# Fitting a minibinder to a phage tail terminator protein

Our target was a phage tail terminator family protein from Clostridium, possibly just one domain of it.

Target sequence: MISLAQINKAVADQLRGALVGTPFESVPISPGDLSEIERPSLKIEFDGGKLENINASFKGRTLTIRVYFFASNLKKYKLENLQVQEIIEDSFIKGVWISNYYIPVNEVNAEVNDTILQVDFDISFTALHTDYDQNSEGSGELMEDLDFDVDINS

Starting minibinder: SKEAEEMLERAVEEMKKTAKRFEKFVKEELGIELKIEIIVERLSKKKVRIRVPMSAEVKNKDIQEFIKKELKNALSHVMSELDPNLFTWSVHN

The predicted pose of the binder on its target:
Amino acid sequence: MISLAQINKAVADQLRGALVGTPFESVPISPGDLSEIERPSLKIEFDGGKLENINASFKGRTLTIRVYFFASNLKKYKLENLQVQEIIEDSFIKGVWISNYYIPVNEVNAEVNDTILQVDFDISFTALHTDYDQNSEGSGELMEDLDFDVDINS
Amino acid sequence: SKEAEEMLERAVEEMKKTAKRFEKFVKEELGIELKIEIIVERLSKKKVRIRVPMSAEVKNKDIQEFIKKELKNALSHVMSELDPNLFTWSVHN
Repeated sequence: MISLAQINKAVADQLRGALVGTPFESVPISPGDLSEIERPSLKIEFDGGKLENINASFKGRTLTIRVYFFASNLKKYKLENLQVQEIIEDSFIKGVWISNYYIPVNEVNAEVNDTILQVDFDISFTALHTDYDQNSEGSGELMEDLDFDVDINS
Repeated sequence: SKEAEEMLERAVEEMKKTAKRFEKFVKEELGIELKIEIIVERLSKKKVRIRVPMSAEVKNKDIQEFIKKELKNALSHVMSELDPNLFTWSVHN
């Protein structure tokens, strides 16, 4: 089952990877309290939480991921914010891999409040019901094809 | 057109890697041995079909639909990175 710890690690790793080769490569990503803000730094927060029943086997969970960037200079933050915003947006609009599970991201939102850049997006994923025995339905067959038809435009 | 063929080959290889990651996910999270194949069929000079047969011993319909949906999502992501000026594609069962 996918845990909040796995999600946090995956998002942090993907963010760190997106920063490689940029001026922000060494910016720390801190899980710390927002009340102790280092500059420059990035912080990842999880917000909200929607849990819904899908069927007898699965429930759906939606979380909002918020990435905060605290620019190095409070008086001259606008260029840094724009550059970091583009990096975060370009990475997460492609979706998130949490271990071997792919979650698409349909939109990424950004805003600046009090010099702080906030970039956020929702992830929605499916989890087994807590009481479900993963081995209980191992008989029977799935036999299916997905077909991708590709036209090469010349 | 040689550039387009190379891009398509790379996409097919990424689909294969993605399928193996998904097989691992399904085994680790659901305890199910899922088999996925990626079969490329050239229909004409400008038309290719990538078939993705999948099989598993699973009776639970909810799990079957989960596997189909999530594999479709992951492989469609790979296809979405193809240059839309060079490729048009669709997916169906």

The site had two parts. The target's C-terminal stretch paired with a binder strand, presenting greasy L146, F148 and V150 between aspartates. The binder's helices met a patch containing the target's F58, W97, Y101 and Y102. All structures and outcomes here came from computation, with nothing measured at the bench. Replacements always refer to the binder.

## 1. K47F/N60K/E70D

K47F/N60K/E70D left the binder's predicted hold looser than at the start. On the binder's strand, F47 traded a salt bridge with target D151 for packing, while K60, in a loop, lost the hydrogen bond to target S57. Helical D70 gained one to target Y101, so the lost polar contacts were likelier culprits.

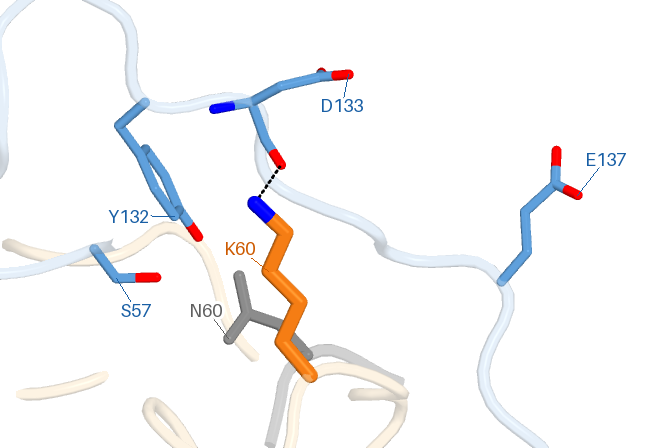
N60K near target S57, D133 and E137, with the old side chain gray, the new one orange and the target blue. In every panel, a dashed line is a polar contact in that particular model; the discussion ignores those that don't recur across predictions.

## 2. E29K/L30Y/L86I

It seemed from the model that E29K/L30Y/L86I bound less strongly than the starting design. In the first helix, K29 kept its hydrogen bond to target M1 but stopped packing there, and Y30 still met target L128. Loop residue I86 retained its backbone bond to target N153. Hydrogen bonds lost from the binder's central loop may have mattered more.

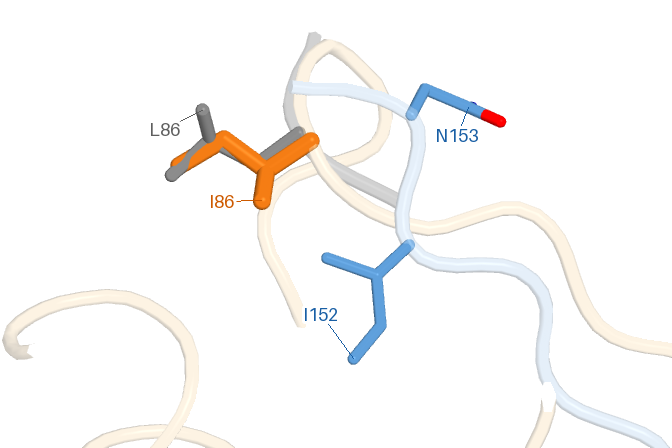
L86I beside target I152 and N153.

## 3. K59N/F66Q/A74M

The predicted outcome of K59N/F66Q/A74M was a large loss of binding. The shorter N59 only grazed the target loop where lysine had packed. In the second helix, Q66 put a polar amide against target F58, probably a poor substitute for a ring. M74 reached target W97, but binder T18 lost that contact, suggesting crowding.

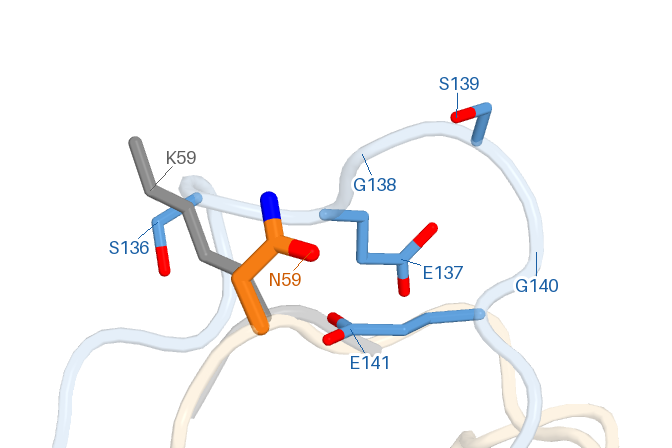
K59N along the target loop from S136 to E141.

## 4. L30F/K46N/E81N

L30F/K46N/E81N left the modelled hold about as it was. F30 added packing on target F58, while N46, just before the strand, gave up a hydrogen bond to target S154. N81 lost a marginal contact with target K94. Small gains and losses may have cancelled.

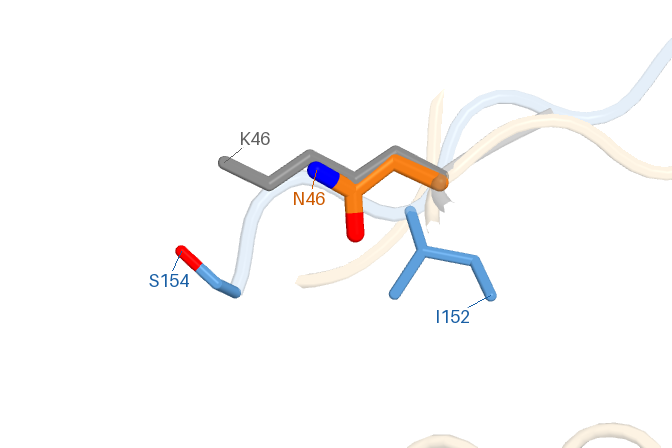
K46N near target I152 and S154.

## 5. M15F/V48I/F66H

M15F/V48I/F66H was predicted to bind less strongly than the starting design, still our best. Helical F15 and strand residue I48 kept their predecessors' contacts with target F148 and V150. H66 even added a hydrogen bond to target T126, although a more polar ring may have suited neighboring F58 less well.

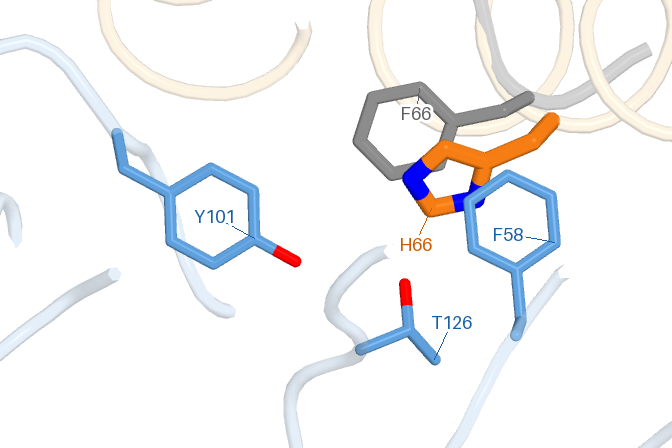
F66H among target F58, Y101 and T126.

## 6. L30F/V91W

The computed outcome of L30F/V91W was a gain in binding, and both replacements were carried forward. F30 again bridged target F58 and L128. Near the binder's end, valine had touched only target F148, whereas W91 spread across L146, D147 and F148. The broad indole plausibly buried more greasy surface, though neither replacement was tested alone.

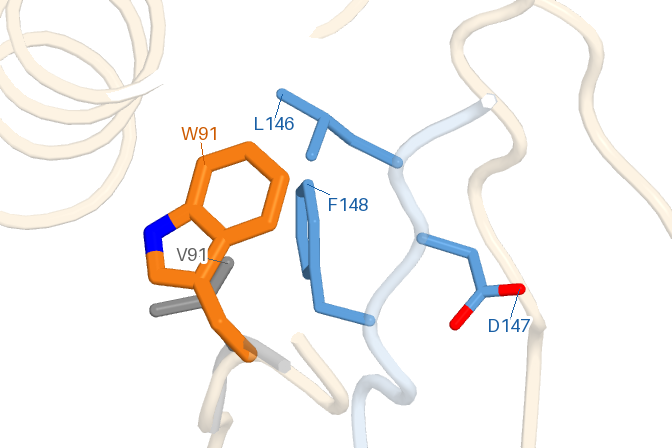
V91W against target L146, D147 and F148.

## 7. E65K/H92R

E65K/H92R left the predicted hold much like that of the best design so far. Helical position 65 made no lasting target contact with either charge. R92 formed salt bridges with target D147 and D149 but lost histidine's packing on F148, perhaps an even trade.

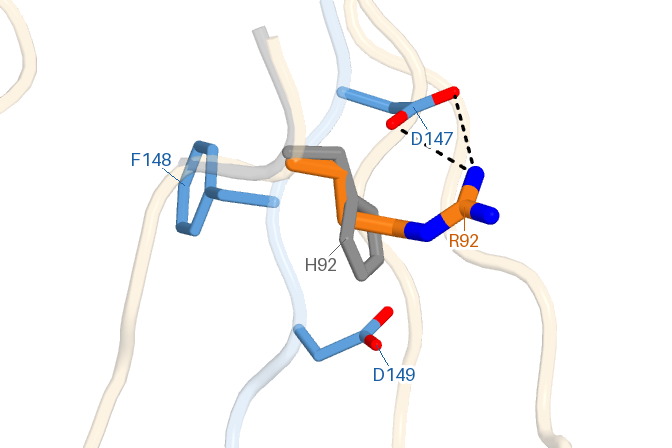
H92R beside target D147, F148 and D149.

## 8. K46N/M54R/W91V

K46N/M54R/W91V appeared, in the model, to bind less strongly than the best design so far. N46 kept its backbone bond to target I152. Just past the strand, R54 exchanged packing on target M143 and L146 for a hydrogen bond to E144's backbone. V91 no longer reached target D147, consistent with a benefit from tryptophan's bulk.

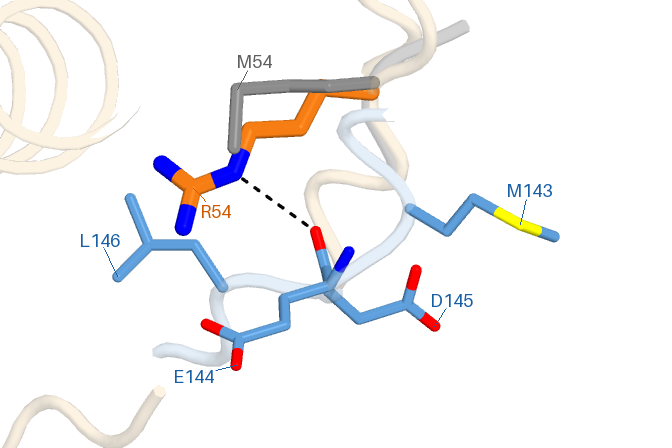
M54R near target M143 through L146.

## 9. V52I/M54R/A74P

The expected outcome of V52I/M54R/A74P was a gain in binding, and all three were kept. Strand residue I52 held target L146 as valine had. This time R54 bonded to target E144 while also packing on M143 and L146. Where alanine had grazed target Y102, P74 packed on both W97 and Y102. Since methionine had also reached both, proline's compactness may have helped.

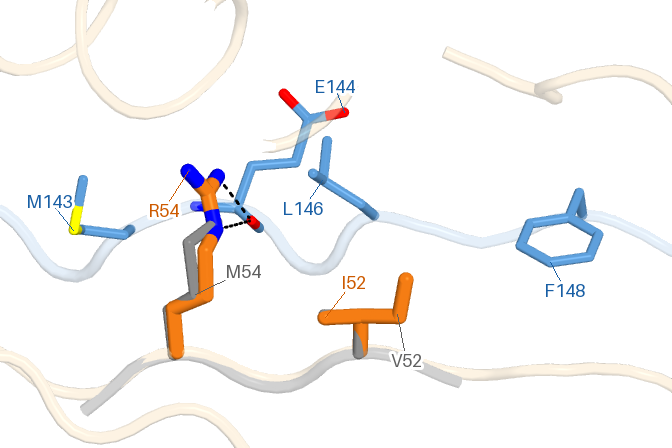
M54R and V52I near target M143, E144, L146 and F148.

## 10. K46L/E70F

K46L/E70F loosened the predicted hold relative to the best design so far, and the binder shifted. L46 packed on target V150 instead of bonding to I152's backbone, and binder V48 lost its strand pairing too. F70 scarcely reached target Y101, whose ring and hydroxyl had offered glutamate both packing and a hydrogen bond.

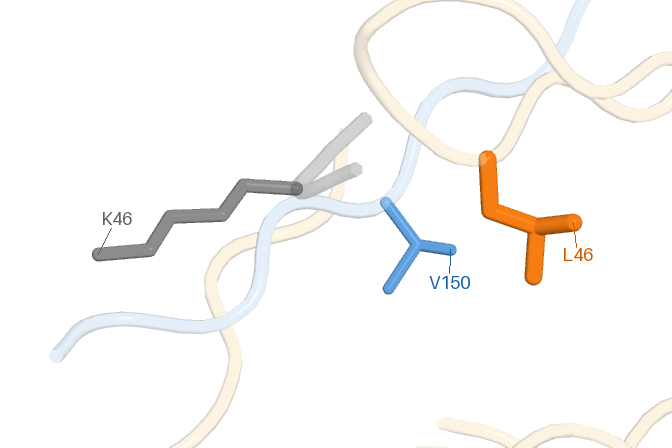
K46L near target V150, with the old binder overlaid on the new pose.

## 11. Q64V/H92R

It seemed that Q64V/H92R bound about as strongly, by prediction, as the best design so far. In the second helix, the shorter V64 largely withdrew from target M143. R92 again traded packing on target F148 for two salt bridges. On an exposed surface, such bridges may scarcely repay the cost of shedding water.

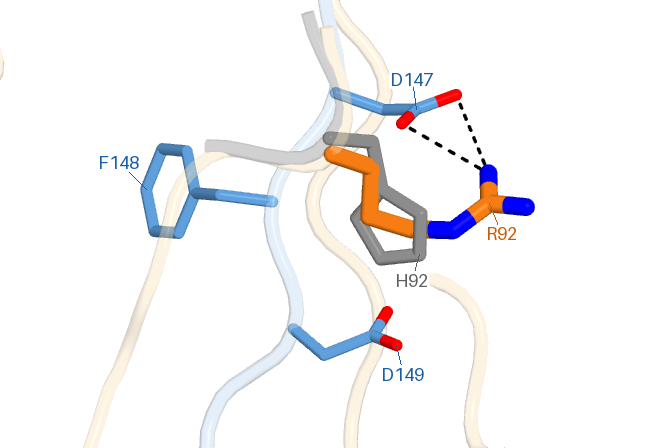
H92R with target D147, F148 and D149.

## 12. E5Y/M15E/F87E

The modelled outcome of E5Y/M15E/F87E was a large loss of binding. In the first helix, Y5 gained packing on target I152, but E15 nearly let go of F148. Loop residue E87 abandoned target V150 and I152. Carboxylates are costly to bury, which probably made them poor partners for this greasy face.

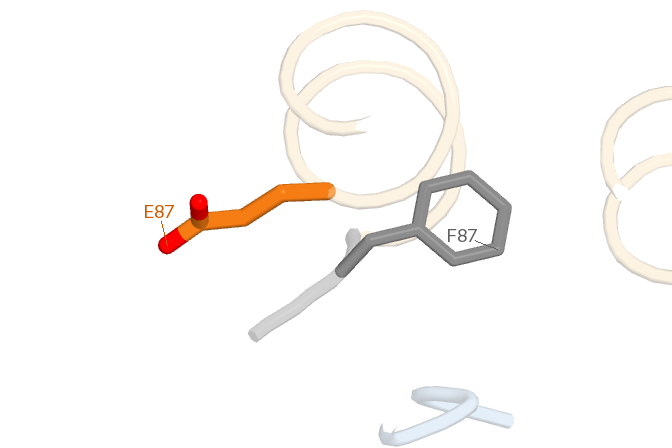
F87E, with the old binder overlaid on the new pose and no target residue near enough to draw.

## 13. K24V/F30Y/D62P

K24V/F30Y/D62P left the computed hold essentially unchanged from the best design so far. Helical V24 packed on target N100, which lysine had only brushed. Y30 exchanged packing on target F58 for a hydrogen bond to L128's backbone. Early in the second helix, P62 lost aspartate's bonds to target S57 but packed on Y132 and E137, possibly compensating.

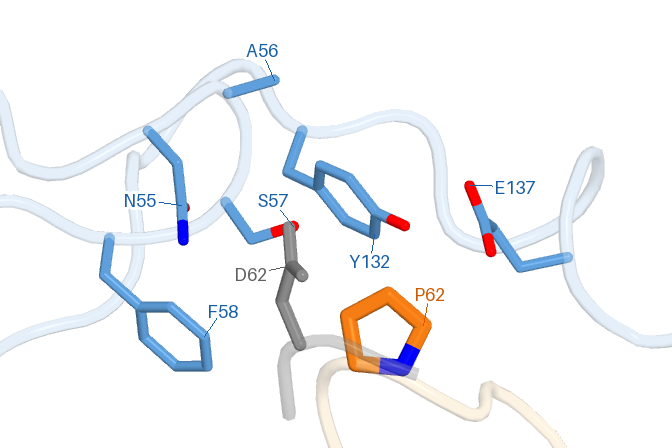
D62P among target N55, S57, F58, Y132 and E137.

## 14. I63L/E65K/H77S

I63L/E65K/H77S was predicted to bind more strongly than the best design so far, and took its place. All three lay in the second helix. L63 moved from target F58 and Y132 to Q134, while binder F30 picked up Y132. K65 stayed clear of the target. The smaller S77 gave up target K94 but hydrogen-bonded to Y102. That bond or the repacking could have explained the gain.

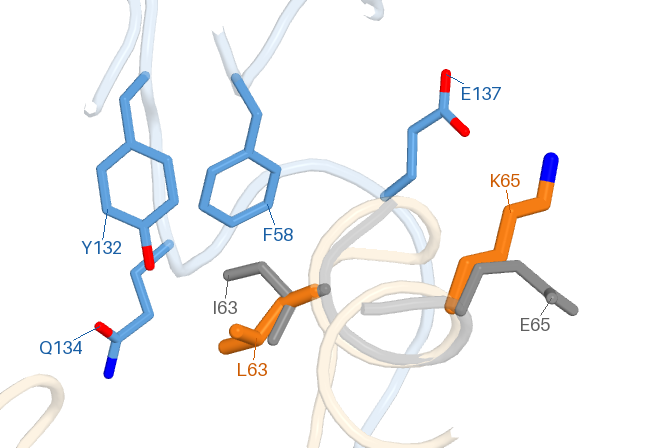
I63L and E65K near target F58, Y132, Q134 and E137.

## 15. D62N/E70I

The predicted outcome of D62N/E70I was a large loss of binding. N62 still bonded to target S57 and added E137, but lost the bond to S57's backbone and packing on N55. I70 could pack on target Y101 but not hydrogen-bond to it. Removing both carboxylates apparently cost more than the new contacts returned.

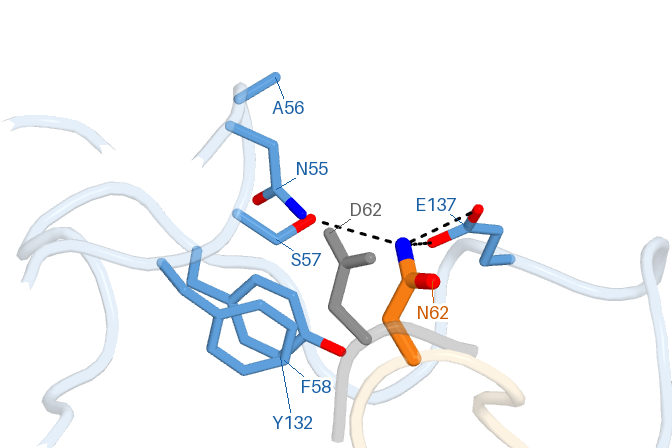
D62N near target N55, S57, F58 and E137.

## 16. L63T/N85D/F87L

L63T/N85D/F87L left the modelled hold looser than in the best design so far. T63 swapped packing on target Q134 for a hydrogen bond to Y132, and loop residue D85 remained marginal beside target N153. L87 still touched target V150 and I152. The smaller side chains may have buried less surface, though the contacts did not settle it.

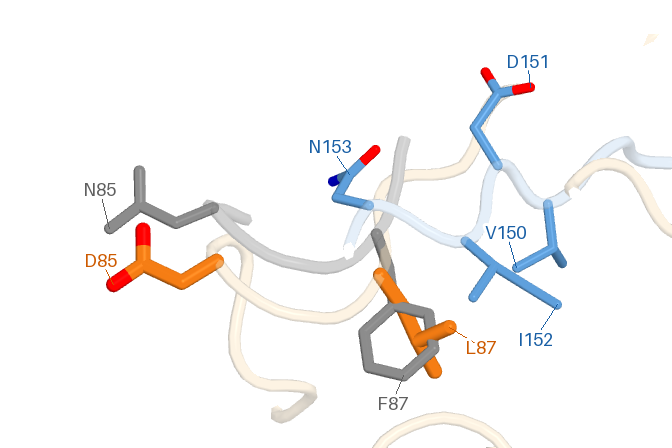
F87L and N85D beside target V150 through N153.

## 17. I50M/D62W/W89Y

I50M/D62W/W89Y was predicted to bind far less strongly than the best design so far, although its placement was too uncertain to read contacts from. Previously, strand residue I50 and loop residue W89 had packed on target F148, and D62 had bonded to target S57. Disturbing both parts of the site may have been too much.

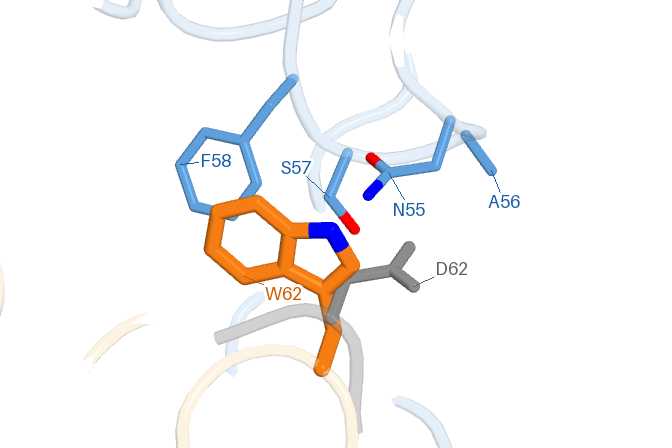
D62W near target N55 through F58, with the variant overlaid on the earlier design's pose.

## What the predictions favored

The best design overall was design 14, carrying L30F/V52I/M54R/I63L/E65K/A74P/H77S/V91W. It had a confidently modelled interface and was predicted to bind far more strongly than the start.

Final sequence: SKEAEEMLERAVEEMKKTAKRFEKFVKEEFGIELKIEIIVERLSKKKVRIRIPRSAEVKNKDLQKFIKKELKNPLSSVMSELDPNLFTWSWHN

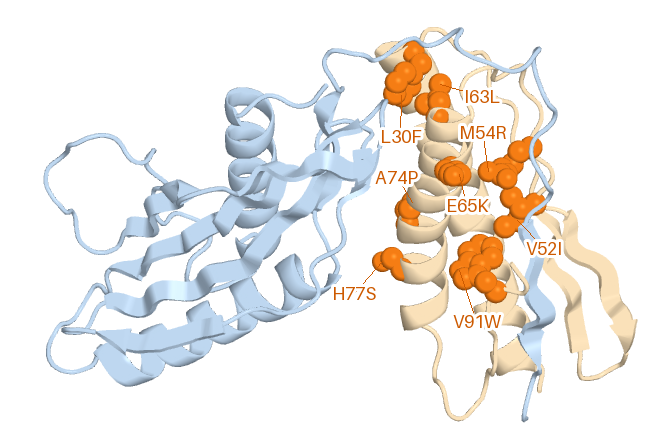
The final complex, with the target pale blue, the binder pale orange and side chains that differ from the start as orange spheres.

Because replacements came in groups, these preferences remained inferences. The predictions favored backbone pairing along target L146 to I152, with that stretch's greasy face covered by binder M15, I50, I52, F87, W89 and W91. On the aromatic patch, they favored binder F30 and F66 against target F58, and compact P74 and S77 by target Y102. Binder D62 and E70 supplied hydrogen bonds to target S57 and Y101, although proline at 62 was tolerated in one combination.

Extra salt bridges from binder position 92 brought no predicted benefit. The predictions argued against acids facing the greasy strand, polar side chains at binder position 66, and replacing binder E70, even with aspartate.